# Interface mutations in a minibinder against a gamma-butyrobetaine hydroxylase-like domain

The starting design is a helical minibinder of 92 residues, modelled against the gamma-butyrobetaine hydroxylase-like N-terminal domain-containing protein of Methylacidiphilum caldifontis. All structures and binding effects described here are computed and would need experimental confirmation.

Target sequence: MIFPRHVDIVGHYLAIQWNDQSESLILLEKLRKNCPCALCQGESTILTQKKAPSLSYSPQSMELKETRIVGSYGLQCFWADGHQTGIYPFSLLYELGKENS

Starting binder sequence: SSEEELKELLEMAEEIVKENAELFKEKLKEAAEKHGAEELGKMTLEELIEKLKDDITFMHKNHPKDMKEFIKNAKENPKDLMDFFMAMNGIP

Computed backbone of the complex, before any changes:
Amino acid sequence: MIFPRHVDIVGHYLAIQWNDQSESLILLEKLRKNCPCALCQGESTILTQKKAPSLSYSPQSMELKETRIVGSYGLQCFWADGHQTGIYPFSLLYELGKENS
Amino acid sequence: SSEEELKELLEMAEEIVKENAELFKEKLKEAAEKHGAEELGKMTLEELIEKLKDDITFMHKNHPKDMKEFIKNAKENPKDLMDFFMAMNGIP
């Protein structure tokens, strides 16, 4: 089971130290674009974003104000644009950290 | 199968809520008072269970192993399931 020992916001990255002693740096832009919440996923489906306009972000959409661990499940992210409904499962964060190139 | 697993997880979540009904009702009341959300104060335990099942179904679709492990751990930590519900529904 993978879970974070330490989570910090460093410059333009979410920095995570995992229980397997590995570390991840996830670009905040990448984190925001991979938000798993229903609103963000619905905007990438046929409900609100049928393939026409791209999702538009502001600089504040990419500014992470704080995080909160939700039980043993994942990390809730609070963005400066007020978005807070995304809970990233720890496995998702771990995979995003591996794709950081 | 993934469909059978989801059904089992939904039943486990419902059981956790029912076995800890006072915790869940108390947290709903607290959230309603703190955030002035009168509709949370009117929410029945059955309505909470139904919404929670929808939230679990949504997250299980793309992250089934994480959801399975979470629900299993929530049997001993039922507050975690309530925290998940509140976060999924934008409740501070």

The binder meets the target with helices 3, 4 and 5. From helix 3, Phe58 rests on target Cys37, Ala38 and Gln41, and Met59 on target Tyr73 and Pro89. His63, in the following loop, lies against target Pro89 and Leu92. Helix 4 places Asp66, Met67 and Phe70 around target Tyr73, while helix 5 covers target Ile87 with Phe84, Ala87 and Met88.

Mutations are made in the binder, and each variant is compared with its parent sequence, the best design up to that point.

## 1. D66E+E69R+F84L

Carrying D66E+E69R+F84L, the modelled complex appears about as stable as that of the parent sequence. Glu66 keeps the hydrogen bond to target Ser91 but leaves Pro89, and Arg69 only grazes target Met1 and Ser72. Leu84 trades target Tyr73 and Ile87 for Val70, a new hydrophobic contact that may offset the losses. The parent sequence is retained.

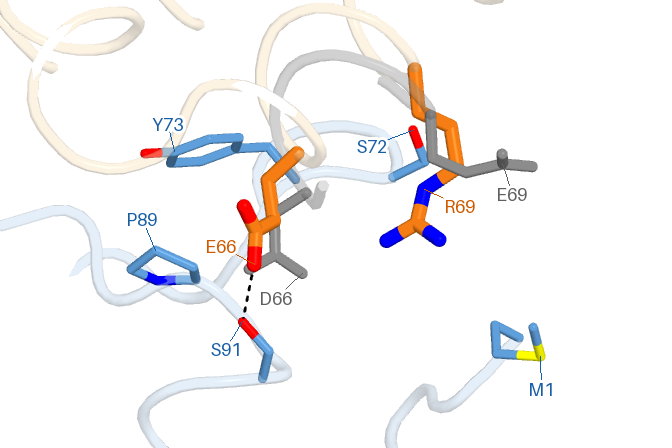
D66E and E69R near target Met1, Tyr73 and Ser91, with old side chains in gray, new ones in orange and target residues in blue. In every panel, a dashed line is a polar contact in that particular model; the description keeps to bonds found in a majority of the models.

## 2. D83G+F84L+A87G

With D83G+F84L+A87G, the binder's predicted hold on the target loosens sharply, and no reliable binding geometry emerges. In the parent sequence, these positions face target Val70, Tyr73, Gln76 and Ile87. F84L was tolerated in variant 1, so suspicion falls on the glycines, which remove side chains and may destabilize helix 5. The variant is discarded.

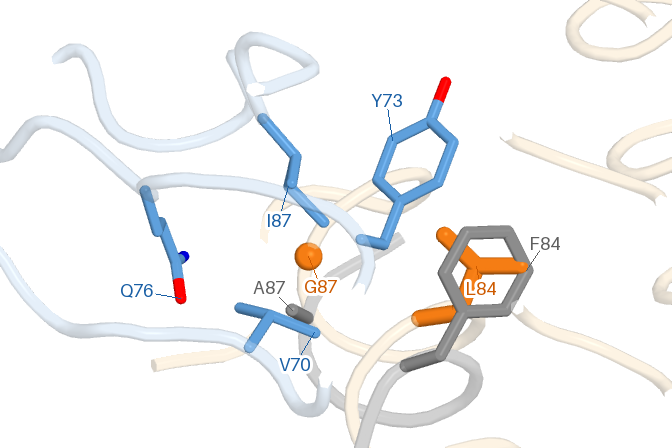
A87G and F84L beside target Val70, Tyr73, Gln76 and Ile87.

## 3. H63E+D83S

The call for H63E+D83S is that predicted binding is far down, with the binder's placement left uncertain. Asp83 had only brushed target Val70, whereas His63 lay on target Pro89 and Leu92. A carboxylate would suit that nonpolar patch poorly, although the two mutations are not tested apart. Neither is kept.

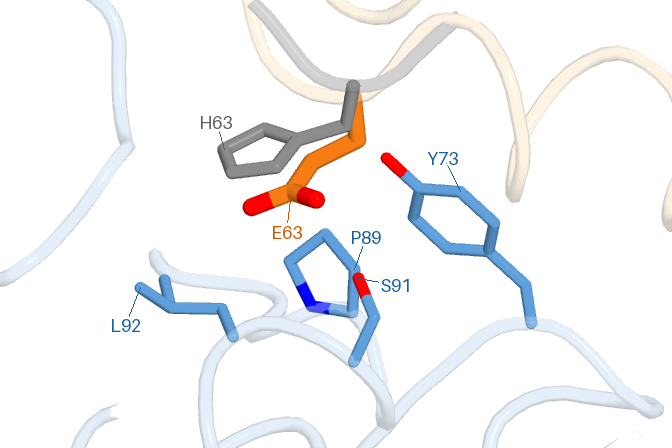
H63E, laid onto the earlier design's pose, near target Tyr73, Pro89 and Leu92.

## 4. H63W+F84W+A87Y

The H63W+F84W+A87Y mutations severely compromise predicted affinity, and the complex cannot be modelled with confidence. Each enlarges a side chain already in contact with the target: His63 at Pro89 and Leu92, Phe84 at Tyr73 and Ile87, and Ala87 at Gln76 and Ile87. Crowding is a plausible cause, and the parent sequence stands.

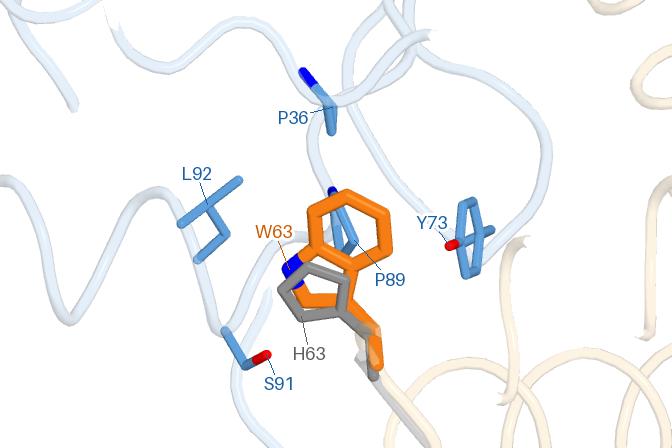
H63W, laid onto the earlier design's pose, among target Pro36, Tyr73, Pro89 and Leu92.

## 5. M67L

Carrying M67L, the modelled complex appears more stable than that of the parent sequence. Leucine sits against target Tyr73 just as methionine did. Nearby, binder Lys65 gains contact with target Ser91, while binder Asp66 leaves target Pro89. Leucine is less flexible and may offer the tyrosine ring a better-ordered surface. M67L is carried forward.

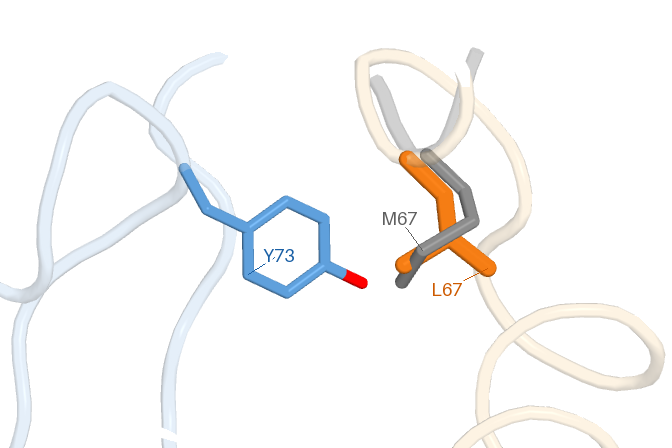
M67L against target Tyr73.

## 6. E69L

With E69L, the predicted hold on the target loosens. Both side chains touch target Met1, so the added hydrophobicity finds no new partner. Binder Asp66 regains target Pro89, but binder Met59 loses it and binder Lys65 leaves target Ser91. These shifts suggest a slightly altered fit without clearly explaining the decline. Glu69 stays.

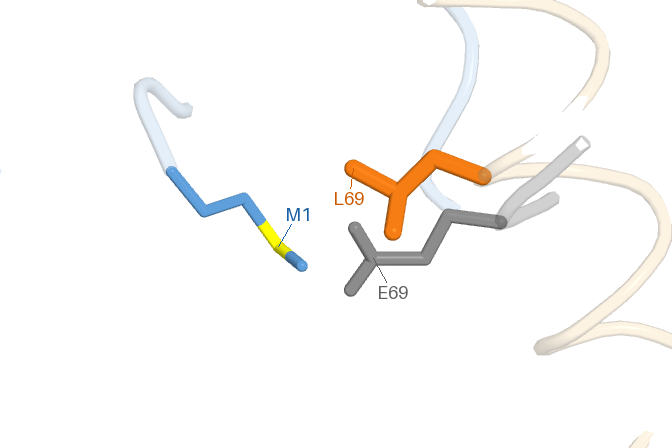
E69L next to target Met1.

## 7. H63F

For H63F, predicted binding is essentially flat. Phenylalanine covers the same target residues as histidine, namely Pro36, Pro89 and Leu92, but a backbone hydrogen bond linking position 63 with target Tyr73 disappears. A better match to the nonpolar patch may balance that loss. The parent sequence is unchanged.

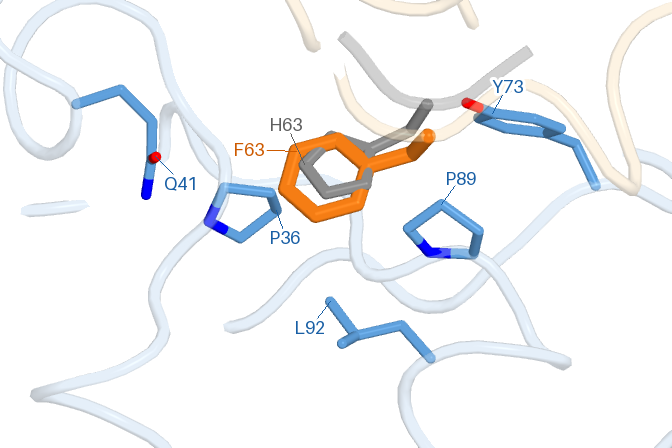
H63F with target Pro36, Tyr73, Pro89 and Leu92.

## 8. K65E+L67Q+E69L

The K65E+L67Q+E69L mutations compromise predicted affinity. Glu65 gives up the contact that lysine made with target Ser91, while Gln67 stays on target Tyr73 and adds a hydrogen bond to it. Leu69 again touches target Met1. Since E69L is unfavorable alone, it could account for the decline, and the new hydrogen bond does not rescue the variant. It is set aside.

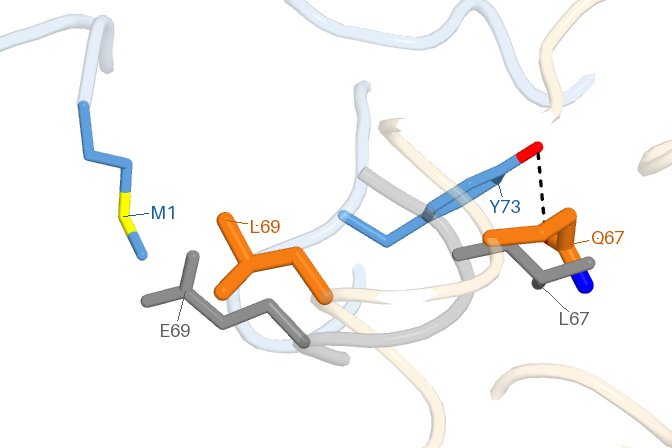
L67Q and E69L with target Tyr73 and Met1.

## 9. D80P

Carrying D80P, the complex is predicted to be far less stable, and no dependable docking arrangement is found. Asp80 in helix 5 had rested on target Gly71. Proline lacks an amide hydrogen and restricts the backbone, so it may distort the helix that presents binder Phe84 and Ala87. Asp80 is kept.

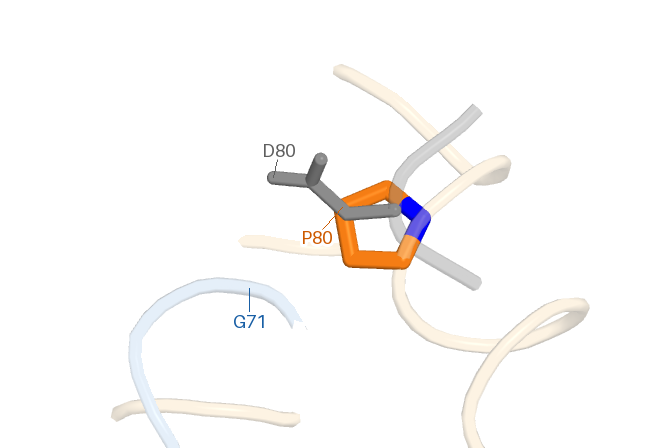
D80P beside target Gly71.

## 10. L9I+M59H+H63F

With L9I+M59H+H63F, the predicted hold on the target tightens greatly. His59 hydrogen-bonds to target Tyr73 while still lying against it, and exchanges methionine's contact with target Pro89 for one with Ile87. Phe63 covers target Pro36, Pro89 and Leu92, and position 9 remains outside the interface. Binder Phe84 also reaches target Val70 and binder Asp66 regains target Pro89, although binder Lys65 leaves target Ser91.

Because H63F alone was neutral, His59 is a likely contributor, perhaps by replacing the hydrogen bond to Tyr73 that Phe63 gives up. No variant isolates M59H, however. All three mutations enter the parent sequence.

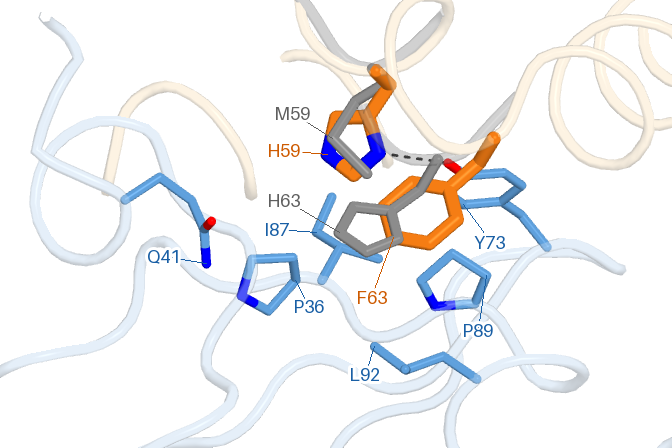
H63F and M59H with target Pro36, Tyr73, Ile87, Pro89 and Leu92.

## 11. F58H+H59E+L67M

The call for F58H+H59E+L67M is that predicted binding is down. His58 hydrogen-bonds to target Glu43 and keeps Ala38, but loses Cys37. Glu59 preserves the hydrogen bond to target Tyr73 while losing Ile87. Met67 still touches target Tyr73, yet reverses the favorable change of variant 5. Any of these could contribute, and none is adopted.

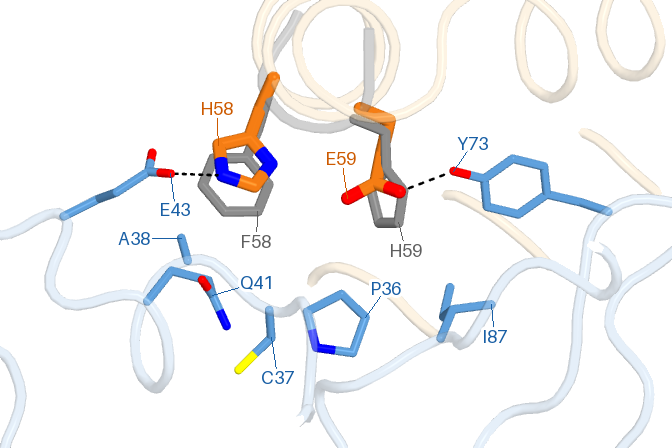
F58H and H59E with target Cys37, Ala38, Glu43, Tyr73 and Ile87.

## 12. E69G+M88A

The E69G+M88A mutations boost predicted affinity. Gly69 leaves target Met1 and merely skims Ser72. Ala88 only brushes target Thr85 and Ile87, where methionine had pressed on Ile87, and binder His59 also loses that isoleucine. The contacts do not explain the gain, though removing long, flexible side chains might let the remaining interface settle. Both mutations are carried forward, with their separate effects unknown.

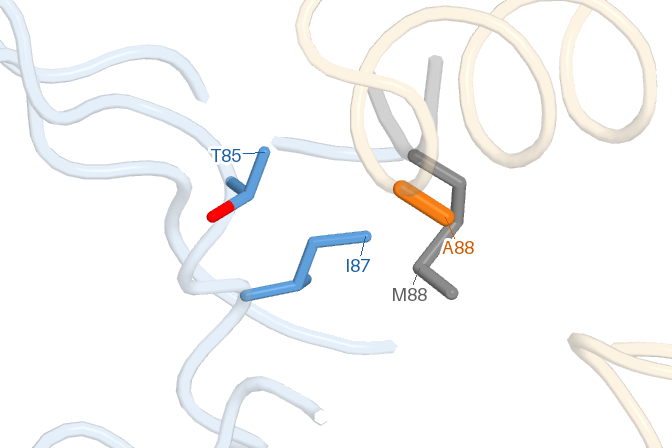
M88A near target Thr85 and Ile87.

## 13. F84A

Carrying F84A, the modelled complex appears far less stable than that of the parent sequence. Phenylalanine spanned target Val70, Tyr73 and Ile87, whereas alanine scarcely reaches Val70 and Ile87. Binder His59 and Leu67 also stop packing against target Tyr73, suggesting that a large hydrophobic residue at position 84 supports the surrounding cluster. Phe84 is retained.

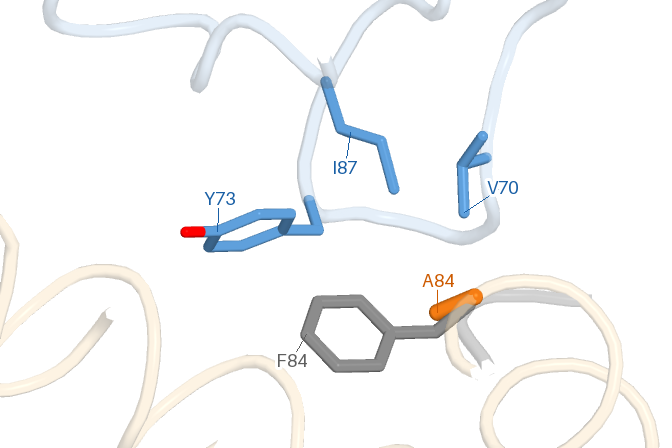
F84A facing target Val70, Tyr73 and Ile87.

## 14. F58L+F84Y

With F58L+F84Y, the predicted hold on the target loosens considerably. In the parent sequence, Phe58 spreads across target Pro36, Cys37, Ala38, Gln41 and Glu43, of which leucine keeps only Ala38 and Gln41. Tyr84 holds target Tyr73 and Ile87 but loses Val70. Reduced coverage at both sites probably underlies the decline, and the variant is dropped.

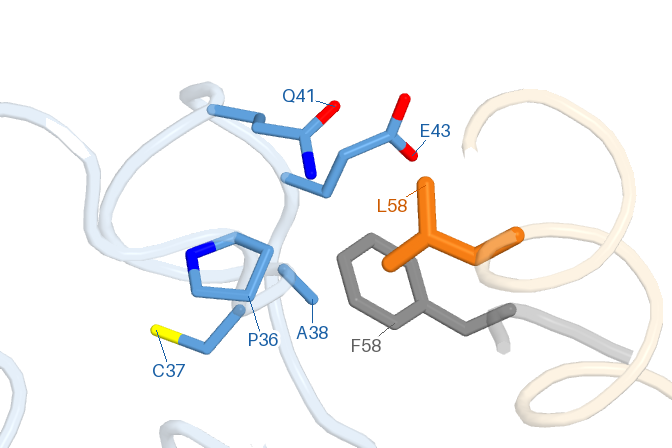
F58L with target Pro36, Cys37, Ala38, Gln41 and Glu43.

## 15. H59F

For H59F, predicted binding is far down. Phenylalanine still lies against target Tyr73 but cannot make histidine's hydrogen bond to it. This single mutation suggests that a ring alone is insufficient here and that the polar interaction matters, although the extra bulk may also interfere. His59 stays.

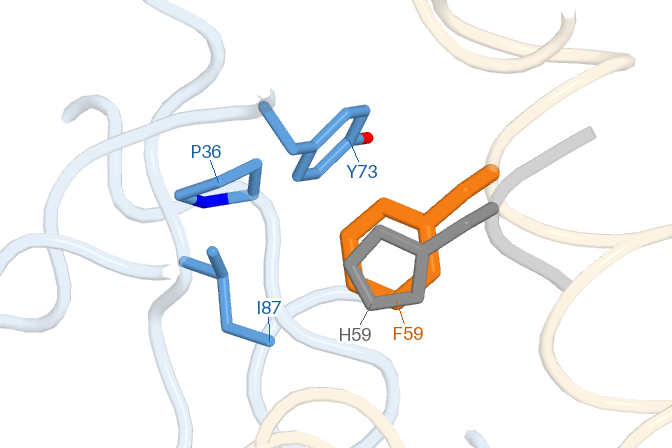
H59F with target Pro36, Tyr73 and Ile87.

## 16. F84Y

The F84Y mutation compromises predicted affinity. Tyrosine keeps target Tyr73 and Ile87 but loses Val70, and its hydroxyl gains no hydrogen bond with the target. A polar tip probably suits this hydrophobic site poorly. The decline is smaller than in variant 14, which implicates F58L in that result as well. The parent sequence stands.

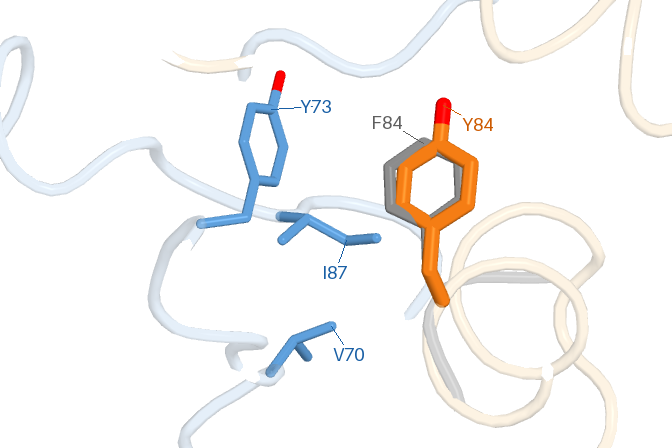
F84Y beside target Val70, Tyr73 and Ile87.

## 17. F58Y+F63A+F84W

Carrying F58Y+F63A+F84W, the modelled complex appears much less stable. Tyr58 hydrogen-bonds to the backbone of target Pro36 and Cys37 but leaves Glu43. Ala63 loses target Pro36 and Leu92, and Trp84 loses target Ile87. Binder Met43 and Lys51 now reach target Ile46, while binder His59 loses both its packing and its hydrogen bond with target Tyr73. The binder seems to shift, gaining peripheral contacts at the expense of central ones. None of these mutations is kept.

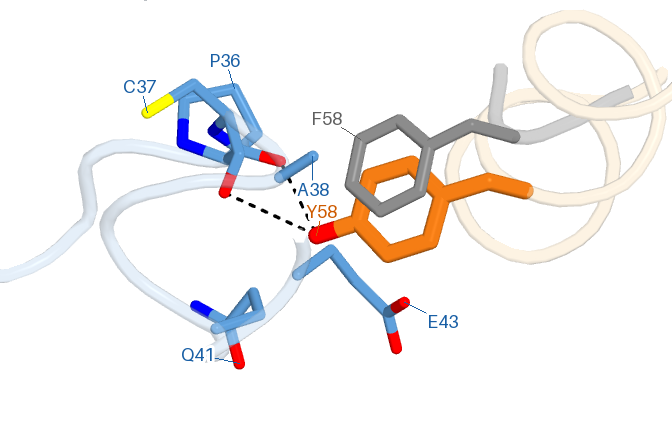
F58Y with target Pro36, Cys37, Ala38, Gln41 and Glu43.

## 18. F58L+K61E+F63L

With F58L+K61E+F63L, the predicted hold weakens drastically, and the binder has no well-defined position on the target. The leucines replace the rings that covered the target's Pro36 to Glu43 region and its Pro89 and Leu92 patch. K61E turns a salt bridge with target Glu43 into a potential repulsion. Both effects may contribute, and the variant is discarded.

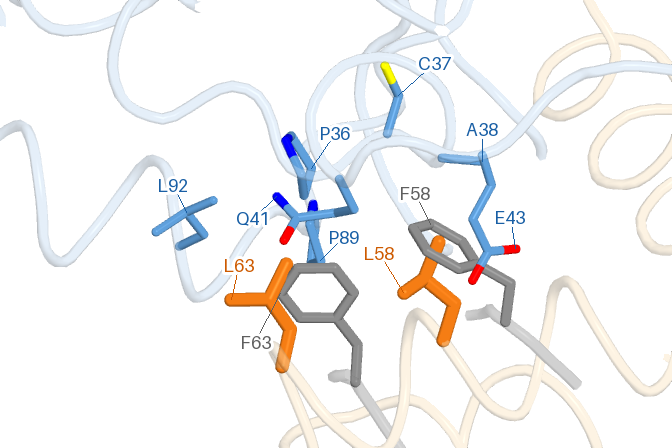
F58L and F63L with target Pro36, Cys37, Glu43, Pro89 and Leu92.

## 19. F58M+D66Q

The call for F58M+D66Q is that predicted binding is far down. Met58 keeps target Cys37 and Ala38 but loses Pro36, Gln41 and Glu43. Gln66 preserves the contacts with target Tyr73 and Pro89 and the hydrogen bond to Ser91. The missing ring at position 58 is the more visible change, though removal of the charge at position 66 may also matter. The parent sequence is retained.

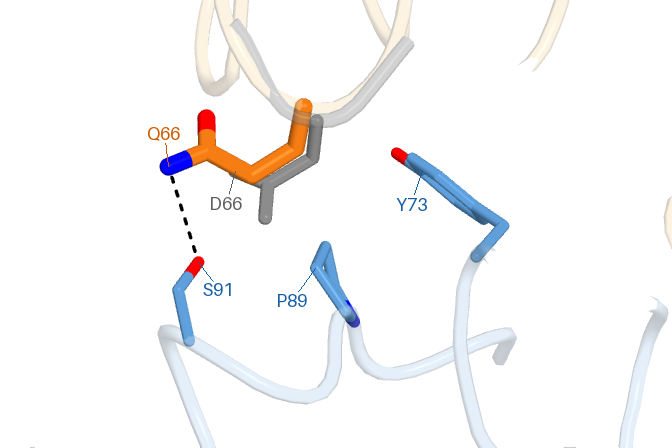
D66Q with target Tyr73, Pro89 and Ser91.

## The resulting design

The best design is variant 12, which carries L9I+M59H+H63F+M67L+E69G+M88A. It is predicted to bind far better than the starting design, and its interface is modelled with confidence.

Final binder sequence: SSEEELKEILEMAEEIVKENAELFKEKLKEAAEKHGAEELGKMTLEELIEKLKDDITFHHKNFPKDLKGFIKNAKENPKDLMDFFMAANGIP

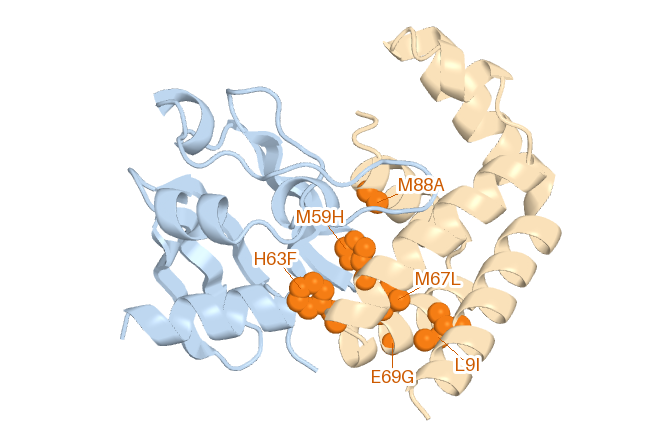
The whole final complex, with the target in pale blue, the binder in pale orange and side chains that differ from the start as orange spheres.

## What the predictions favor

The predictions favor a binder that surrounds target Tyr73 with hydrophobic side chains and also hydrogen-bonds to it. Binder Leu67, Phe70 and Phe84 supply the packing, and His59 supplies a ring with hydrogen-bonding capacity. Position 84 needs a sizeable nonpolar residue: phenylalanine bridges target Val70, Tyr73 and Ile87 and outperforms alanine and tyrosine, while leucine is tolerated in one early combination.

Rings are also favored on the neighboring surface. Binder Phe58 covers the target from Pro36 to Glu43, and every variant replacing it fares worse, although each carries other mutations. At binder position 63, phenylalanine or histidine suits target Pro36, Pro89 and Leu92. Polar contacts complete the modelled interface, with binder Lys61 pairing with target Glu43, binder Asp66 with target Ser91, and binder Asn73 with target Ser72. Small residues at binder positions 69 and 88 are favored as a pair.

The predictions argue against phenylalanine at binder position 59, leucine at 69 and proline at 80. With less certainty, they also discourage an acid at 61 or 63, paired glycines in helix 5, and several enlarged aromatics at once. New hydrogen bonds at positions 58 and 67 do not rescue the variants that carry them, so the favored approach is to preserve the packing around target Tyr73 and Pro36 and add polar groups only where they leave it intact.